The target was a bacterial molybdopterin oxidoreductase, possibly a single domain of it: MEKEMICIVCPVGCHISVNTETYEVKGNSCPRGEVYGKEELTAPKRVVTSTVKIKNALDKRCPVKTEKSIPKELNFKLMDELKNIELIAPVKRGDIVIKNVFNTGVDVVVTKDM

The starting nanobody, numbered sequentially along its chain, was: QVQLQESGGGLVQAGGSLRLSCAASGRTSDILAMGWFRQAPGKEREFVATVRWIRDRTVYADFVKGRFTLSRDNAKNMVYLQMNSLKPEDTAVYYCGASPYMAGLEDAEFFAYWGQGTQVTVSS

Backbone model:
């Protein structure tokens, strides 16, 4: 069985197909299209929202989120990391709490000035 | 990844001074904090001084008591530890650490990257 999609890694926008059993990719114009097709088939992703501890603020919890989606299976691992983090006010929306979390290229950021 | 290289350690008499340097290379944009920890034989790695890039928060261990000064050169991805009025109890291997976290400046577990260490020996 094959799944059709459009590769978005370059402006060409190749129509590619991925075999759901072998993960063979066809229709790509470059090697990056092959990687793209395999990853889209196998890696559901989502933005994670949560809170961390904060001192010197009216509230004791500070809202945070991943700046972009990350692989869904990393959700519990991220929650465990966040349990051990305590910020100190003031913080500003957009302040990076964790840089490049789990080597995903995605930062965890503050979502509220406190 | 991030690589850290310490330099400036050595042997010095009590009351003397040393300046430690740490250069970061590789994926240095991943660094949110850097600083120094130390480890004497048979002891755990101990917080000395660290600085957070965001809004320049520098923290020192209590035993420093103004004797050490942490500074940085952001353009070169360098931190320096000026150590004055050295005592024999300051003898240890000094490790440069770097952290991808905005928290835990005094906690070695928040530091993901480490150098090989530089020996500081203070004789009486």
């Amino acid at each position: 069985m094959e799944k059709e999609m459009i590769c978005i890694v370059c402006p060409v926008g190749c129509h590619i197909s991925v075999n759901t059993e072998t993960y063979e990719v066809k229709g790509n114009s470059c090697p990056r299209g092959e990687v793209y097709g395999k990853e889209e088939l196998t890696a559901p992703k989502r933005v994670v929202t949560s809170t961390v501890k904060i001192k010197n603020a009216l509230d004791k919890r500070c809202p945070v989120k991943t700046e972009k989606s990350i692989p869904k299976e990393l959700n519990f691992k991220l929650m465990d990391e966040l349990k051990n983090i305590e910020l100190i006010a003031p913080v500003k929306r957009g302040d990076i709490v964790i840089k490049n979390v789990f080597n995903t290229g995605v930062d965890v950021v503050v979502t509220k000035d406190m | 990844q991030v690589q850290l290289q310490e330099s400036g350690g050595g042997l010095v008499q009590a009351g003397g001074s040393l300046r430690l340097s740490c250069a970061a290379s590789g994926r240095t944009s991943d660094i949110l904090a850097m600083g120094w920890f130390r480890q004497a034989p048979g002891k755990e790695r101990e917080f000395v001084a660290t600085v957070r890039w965001i809004r320049d928060r520098t923290v020192y261990a209590d035993f420093v008591k103004g004797r050490f000064t942490l500074s940085r050169d952001n353009a070169k991805n360098m931190v320096y530890l000026q150590m004055n009025s050295l005592k024999p109890e300051d003898t240890a291997v000094y490790y440069c650490g770097a952290s991808p976290y905005m928290a835990g400046l005094e906690d070695a577990e928040f530091f993901a990257y480490w150098g090989q260490g530089t020996q500081v020996t203070v004789s009486s």

All structures and outcomes here came from computed predictions, not from binding measurements.

The starting design served as the template for the first round, which made four binder replacements: D30Q, R55H, P100I and A103L. D30 had hydrogen-bonded to target N100, R55 had formed a salt bridge with target D95, P100 had shared a backbone hydrogen bond with target K99, and A103 had grazed target I85, E86 and L87. The variant was predicted to bind far worse and could not be placed reliably on the target. Histidine, being mostly uncharged, may have given up the salt bridge, though any of the four could have contributed.

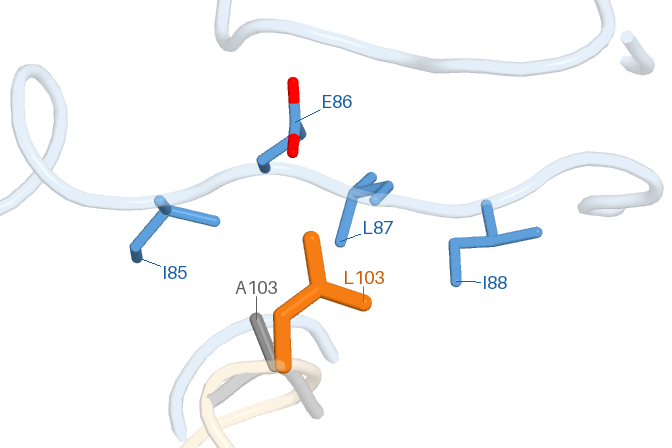
A103L is overlaid on the template pose, with the old side chain gray, the new one orange and target I85, E86, L87 and I88 blue. These views use one predicted model apiece and draw its polar contacts as dashes; the text follows the consensus of the predictions, so the two can differ.

Round two tried S29Y, R55K, Y101H and F110Y. Besides the R55 salt bridge, this involved S29, which had brushed target K99, and two CDR3 aromatics: Y101 had hydrogen-bonded to target E81 and rested against I85 and I98, while F110 had covered target N84 and I85. Predicted affinity was much lower, with no dependable pose. The smaller, more polar histidine may have suited the two isoleucines poorly.

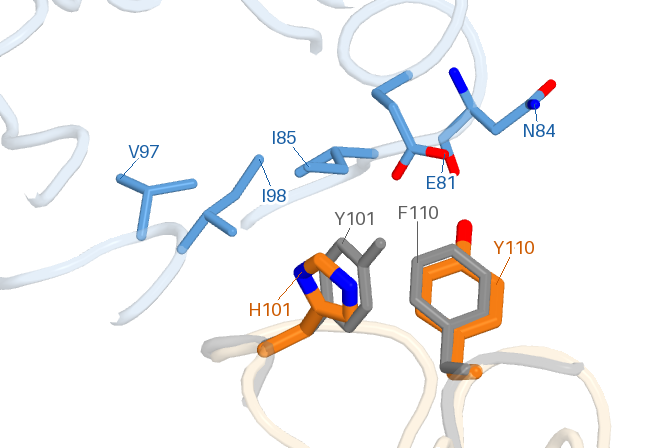
Y101H and F110Y are overlaid on the template pose near target E81, N84, I85 and I98.

In round three, I54P and A103S changed two residues in only light contact, I54 with target D95 and I96, and A103 with target I85 to L87. The modelled interface deteriorated sharply, leaving the binding position uncertain. Such faint contacts did not explain this, although proline could have distorted CDR2.

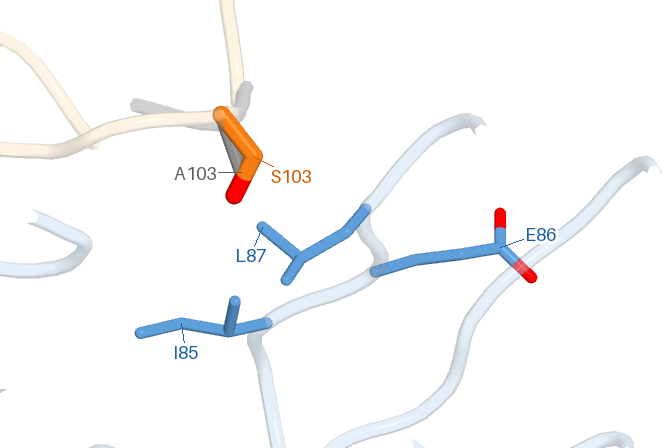
A103S is superimposed on the template pose beside target I85, E86 and L87.

Round four combined I54L, P100T, A103P and F110H. I54 and A103 had only skimmed the target, whereas P100 had bonded to the backbone of target K99 and F110 had leaned on target N84 and I85. This was expected to be a much weaker binder, and no convincing pose emerged. Removing one proline and adding another may have reshaped CDR3.

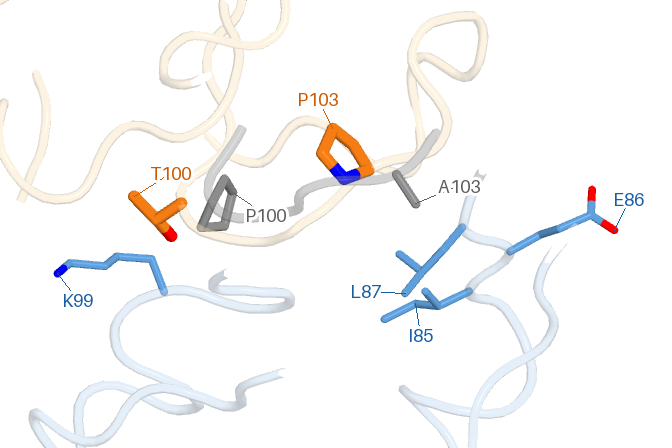
P100T and A103P appear on the template pose with target I85, E86, L87 and K99.

S29D, L32Q, P100R and F110S followed in round five. L32 had lain against target I96 and K99, S29 and P100 had also met that lysine, and F110 had contacted target N84 and I85. The predicted effect was strongly negative. No new contacts could be trusted, but two hydrophobic side chains had become polar, and an arginine near target K99 could have added repulsion.

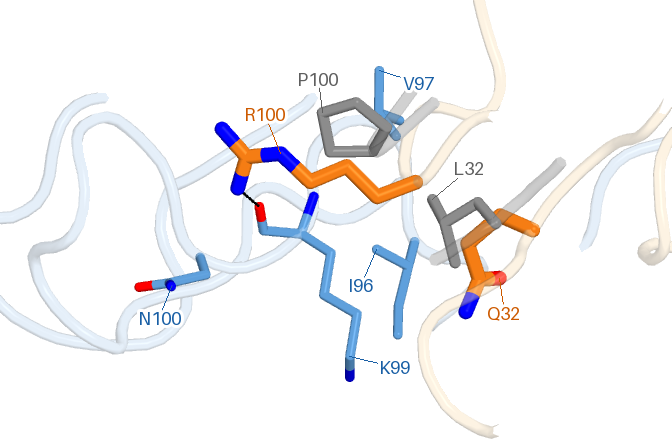
P100R and L32Q are shown with target I96, V97, K99 and N100.

Round six paired D30L, at the hydrogen bond to target N100, with F110Y, at the ring against target N84 and I85. Predicted affinity was far lower, and the pose was unresolved. Leucine's side chain cannot hydrogen-bond, and tyrosine's hydroxyl needs room and a partner, so either could have been responsible.

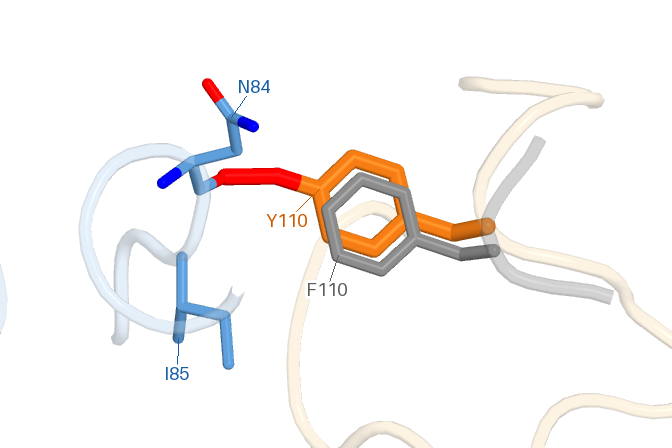
F110Y is shown beside target N84 and I85.

Round seven brought D30L, R55Y, A103D and F110L. The old residues had, respectively, bonded to target N100, paired with D95, grazed I85 to L87, and rested on N84 and I85. The design was predicted to bind much worse and found no reliable placement. Plausible costs included the missing salt bridge and a new negative charge near target E86.

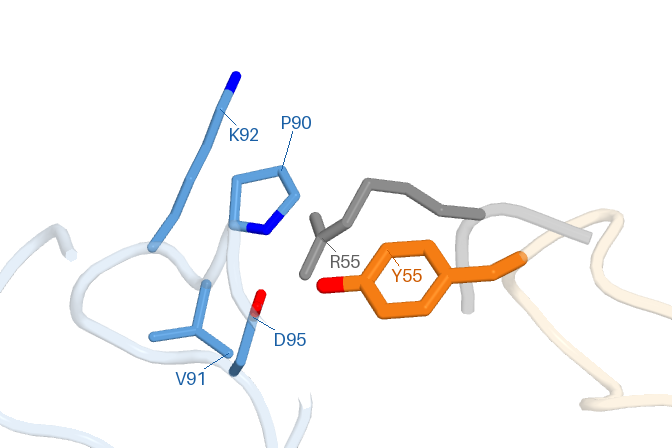
R55Y is overlaid on the template pose near target P90, V91, K92 and D95.

Round eight introduced G104N and A108L, at two CDR3 positions that had made no consistent contact with the target. The modelled interface improved greatly, and this design became the template. N104 lay against target I85 and hydrogen-bonded to the backbone of N84 and E86, including a bond between its own backbone and that of E86. L108 had no lasting contact. Elsewhere, binder R52 gained hydrogen bonds to the backbone of target I88 and P90, and I54 settled against target D95, while D30 lost its bond to target N100 and M102 its contact with target L87. Asparagine probably helped by satisfying exposed backbone groups along a target strand, though it was not tested alone.

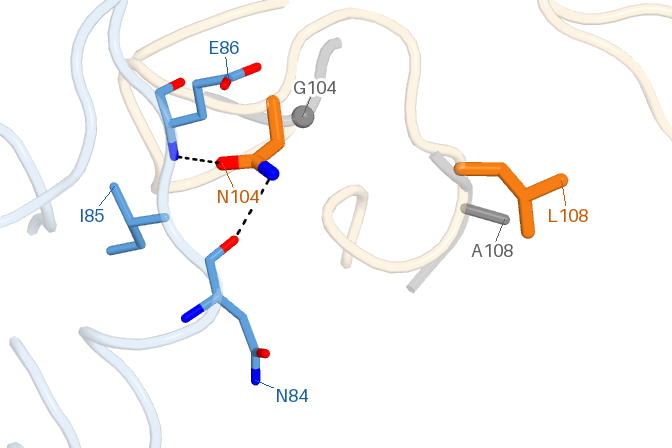
G104N and A108L are shown with target N84, I85 and E86.

Round nine applied D30E and R52L to this template, where D30 only brushed target K99 and N100, and R52 held the backbone of target I88 and P90. The variant was expected to be a weaker binder and was set aside. E30 reached target N100 with a hydrogen bond, but L52 made no steady contact, and binder I54, R55 and M102 lost packing against target D95, P90 and I96, respectively. Losing arginine's long reach and hydrogen-bond donors was the likelier cause.

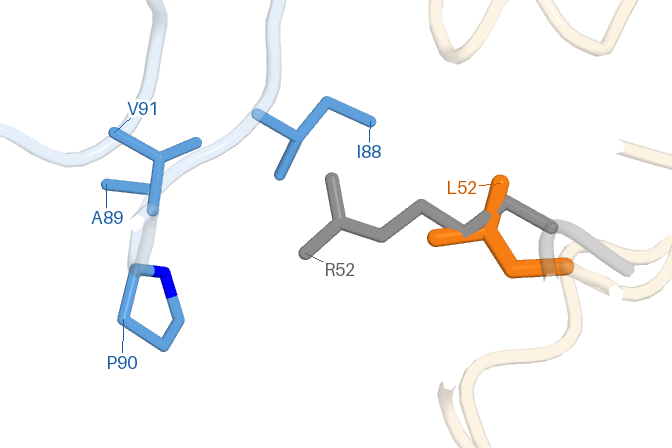
R52L is shown near target I88, A89, P90 and V91.

In round ten, L32I altered the leucine against target I96 and K99, and A103W the alanine skimming target I85 to L87. The predicted effect was heavily negative, with no credible pose. Tryptophan may have been too bulky so close to the target strand, though isoleucine's different branching could also have mattered.

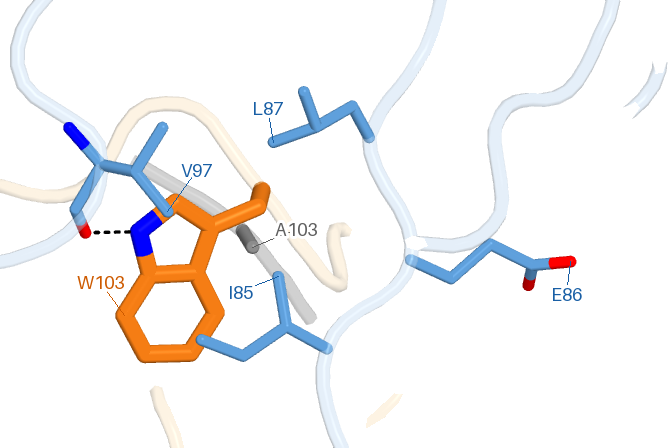
A103W is shown with target I85, E86, L87 and V97.

Round eleven tested D30Y and A103L, both at light contacts, the former with target K99 and N100 and the latter with target I85 to L87. Binding was predicted to be far worse, and the nanobody's placement became uncertain. Crowding at position 103 was again plausible, since a residue can touch little and still have little room to grow.

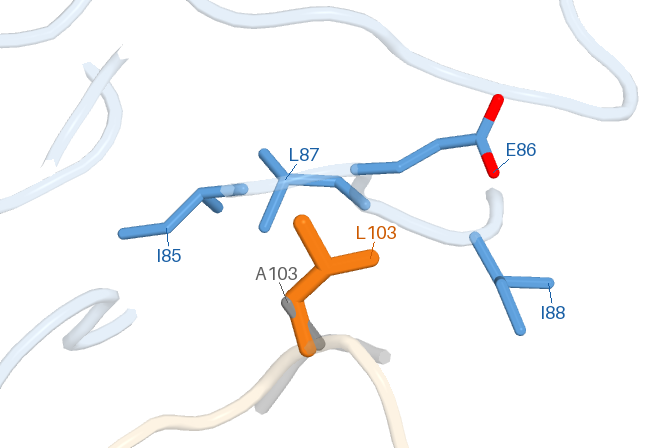
A103L is shown alongside target I85, E86, L87 and I88.

Round twelve made the replacements D30E, R57G, P100T and Y101P. D30 had brushed target K99 and N100, R57 had touched target I88 and bonded to the A89 backbone, P100 had bonded to target K99, and Y101 had engaged target E81, I85 and I98. The modelled interface deteriorated severely, and no pose was dependable. Proline at 101 removed both ring and hydroxyl, and may also have bent the loop.

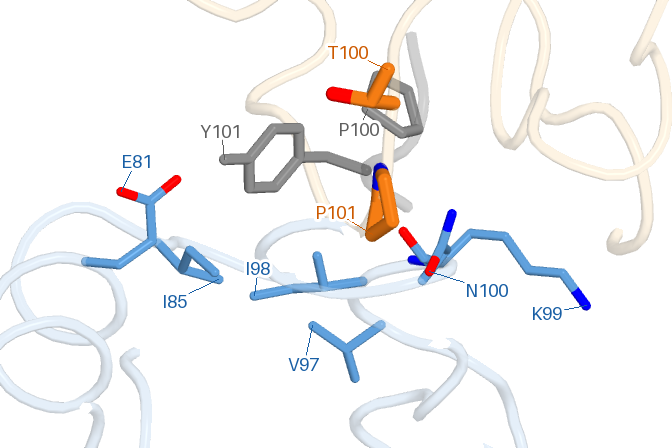
Y101P and P100T are superimposed on the template pose near target E81, I85, I98 and K99.

Round thirteen combined R57L, P100E, E106D and L108A. R57 had contacted target I88 and A89, and P100 the backbone of target K99, while the other two had no steady partner. Predicted affinity was about the same, so the template stayed. L57 still rested on target I88, without the bond to A89, and E100 kept the backbone bond, which evidently did not require proline. Binder D30 gained packing against target K99, while R55 lost it against target P90. Restoring alanine at 108 without a net cost also hinted that N104 had mattered more in round eight.

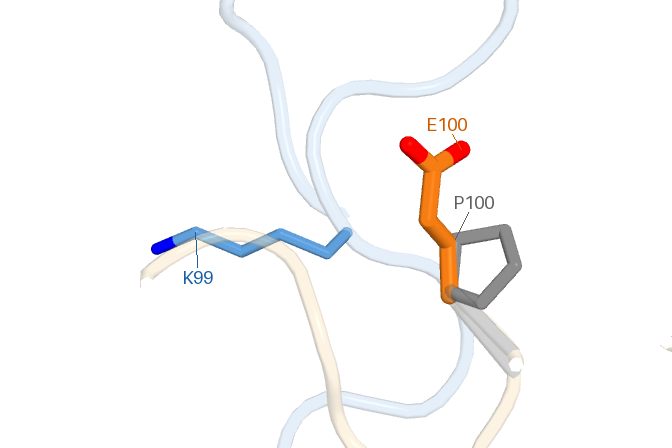
P100E is shown next to target K99.

Round fourteen tried R27F, L32Y, R52D and Y101L. R27 had grazed target N100 and N103, L32 had met target I96 and K99, R52 had bonded to target I88 and P90, and Y101 had spanned target E81, I85 and I98. A much weaker binder was expected, with no trustworthy pose. Aspartate could not donate hydrogen bonds as arginine had, nor leucine replace tyrosine's hydroxyl, so several anchors were probably lost together.

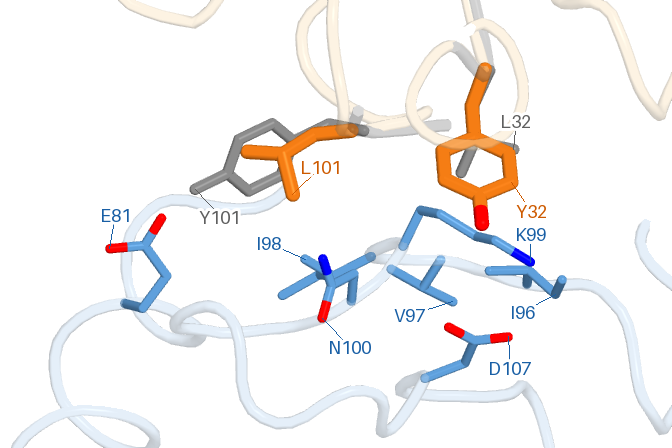
Y101L and L32Y appear on the template pose with target E81, I96, I98 and K99.

In round fifteen came D30T, I54V, R55E and F110V. D30 had skimmed target K99 and N100, I54 had pressed on target D95 and I96, and F110 on target N84. R55 had paired with target D95 while lying against P90 and the similarly charged K92. The variant was predicted to bind far worse and could not be positioned with confidence. Glutamate might have suited target K92, but repulsion from D95 and the shortened hydrophobic side chains may have outweighed that.

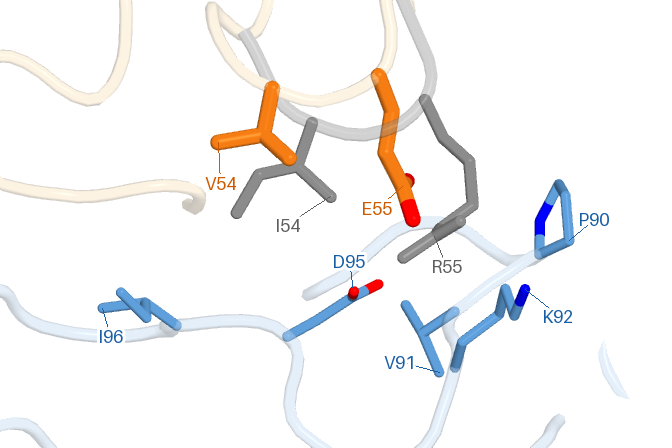
R55E and I54V are shown with target P90, K92, D95 and I96.

Round sixteen introduced R55L, M102W, A103Y and N104H. Along with the salt bridge to target D95, this involved the middle of CDR3: M102 had lain along target D95 to V97 and bonded to the V97 backbone, A103 had grazed target I85 to L87, and N104 had bonded to target N84 and E86. The predicted effect was strongly negative, leaving no clear pose. Three consecutive rings may have kept the two backbones too far apart to pair.

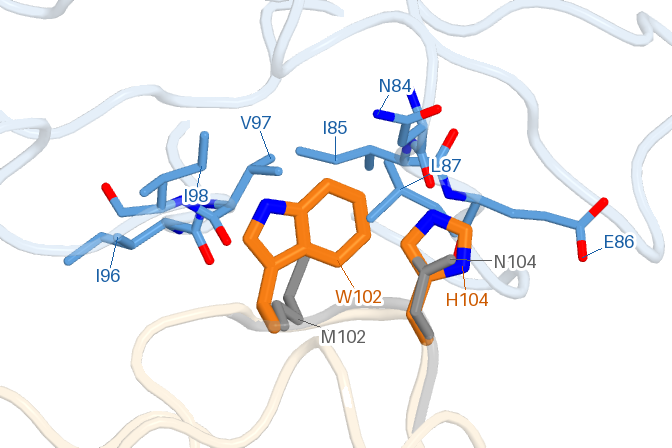
M102W and N104H are overlaid on the template pose near target N84 to L87 and I96 to I98.

Round seventeen brought D30E, R57L, E106D and D107N. D30 had lightly touched target K99 and N100, R57 had contacted target I88 and A89, and binder E106 and D107 had no regular partner. Predicted affinity was higher, and all four replacements entered the template. E30 hydrogen-bonded to target N100, L57 stayed against target I88 without the A89 bond, and D106 and N107 made no steady contact; binder R55 lost its packing on target P90. Glutamate's extra reach may have helped, as might the charge removed at 107. Those two replacements were absent from the neutral thirteenth round, but neither was isolated.

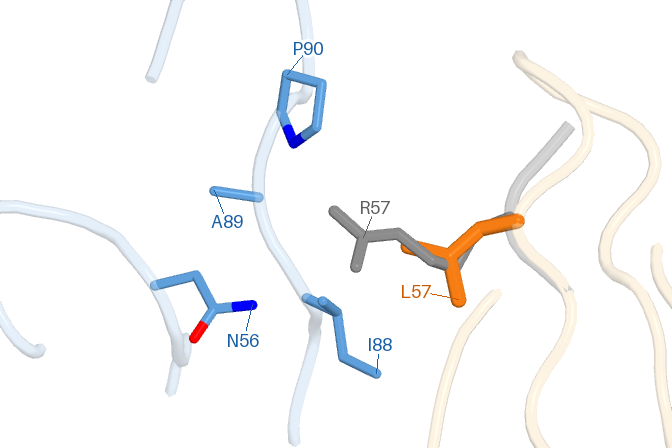
R57L is shown with target N56, I88, A89 and P90.

Round eighteen tested L32F, R52K, Y101T and N104T. L32 had nestled against target I96, I98 and K99, Y101 had engaged target E81, I85 and I98, and R52 and N104 had bonded to the target backbone between N84 and P90. The modelled interface deteriorated drastically, and new contacts could not be assigned. Even replacements that kept charge or polarity may have lacked the geometry for those backbone bonds, and threonine offered far less surface than tyrosine.

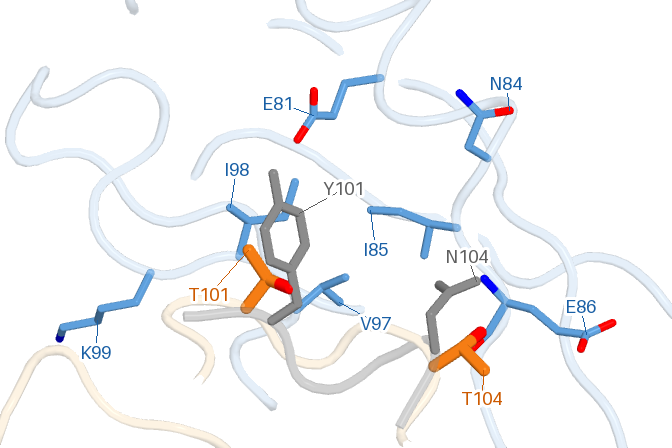
N104T and Y101T are superimposed on the template pose near target E81, N84, I85, E86 and I98.

Round nineteen made A33T and E109A, at two positions without consistent target contact. The predicted effect was roughly neutral, and the template was kept. Neither new residue engaged the target, which probably explained the indifference.

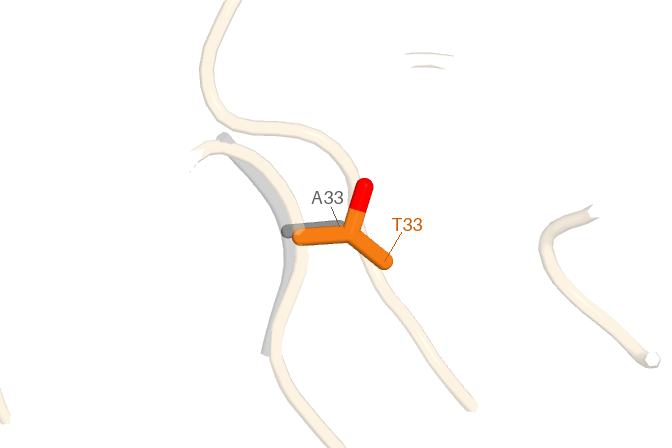
A33T is shown with no target residue close enough to draw.

The best design overall was therefore that of round seventeen, carrying G104N and A108L along with D30E, R57L, E106D and D107N. Its interface was modelled with confidence, and it was predicted to bind far better than the starting nanobody.

Its sequence was: QVQLQESGGGLVQAGGSLRLSCAASGRTSEILAMGWFRQAPGKEREFVATVRWIRDLTVYADFVKGRFTLSRDNAKNMVYLQMNSLKPEDTAVYYCGASPYMANLDNLEFFAYWGQGTQVTVSS

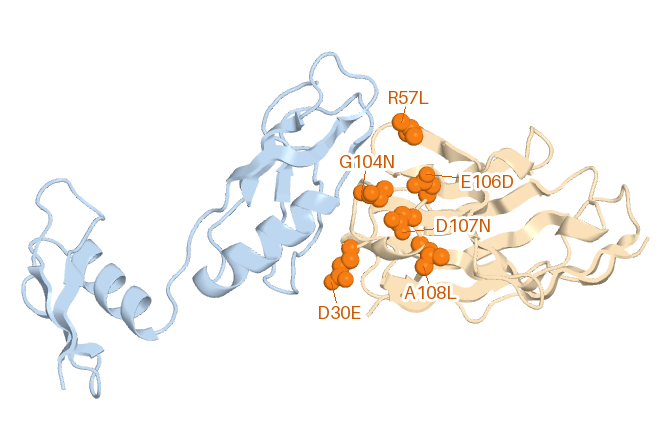
The whole final complex is shown with the target pale blue, the binder pale orange and the side chains that differ from the start as orange spheres.

What the predictions favored against this target was a CDR3 that paired with exposed backbone, with binder positions 100, 102 and 104 bonding to target K99, V97 and E86. They favored asparagine at 104 for hydrogen bonding, flexible methionine at 102 along target D95 to V97, and a small alanine between them. Tyrosine at 101 served both target E81 and the hydrophobic I85 and I98, and phenylalanine at 110 covered target N84. In CDR2, the preferred design had arginine at 52 for the backbone of target I88 and P90, arginine at 55 for target D95, and aliphatic side chains at 54 and 57. In CDR1, it had leucine at 32 against target I96, I98 and K99, and glutamate at 30 reaching target N100.

The predictions disfavored designs that put bulk at binder positions 102 to 104, introduced prolines into the contacting loops, or replaced L32, R52, R55, Y101, A103 or F110, although those replacements always came with others and their individual costs remained uncertain. There appeared to be more freedom at binder positions 33, 57 and 106 to 109, and position 100 accepted glutamate while keeping its backbone bond.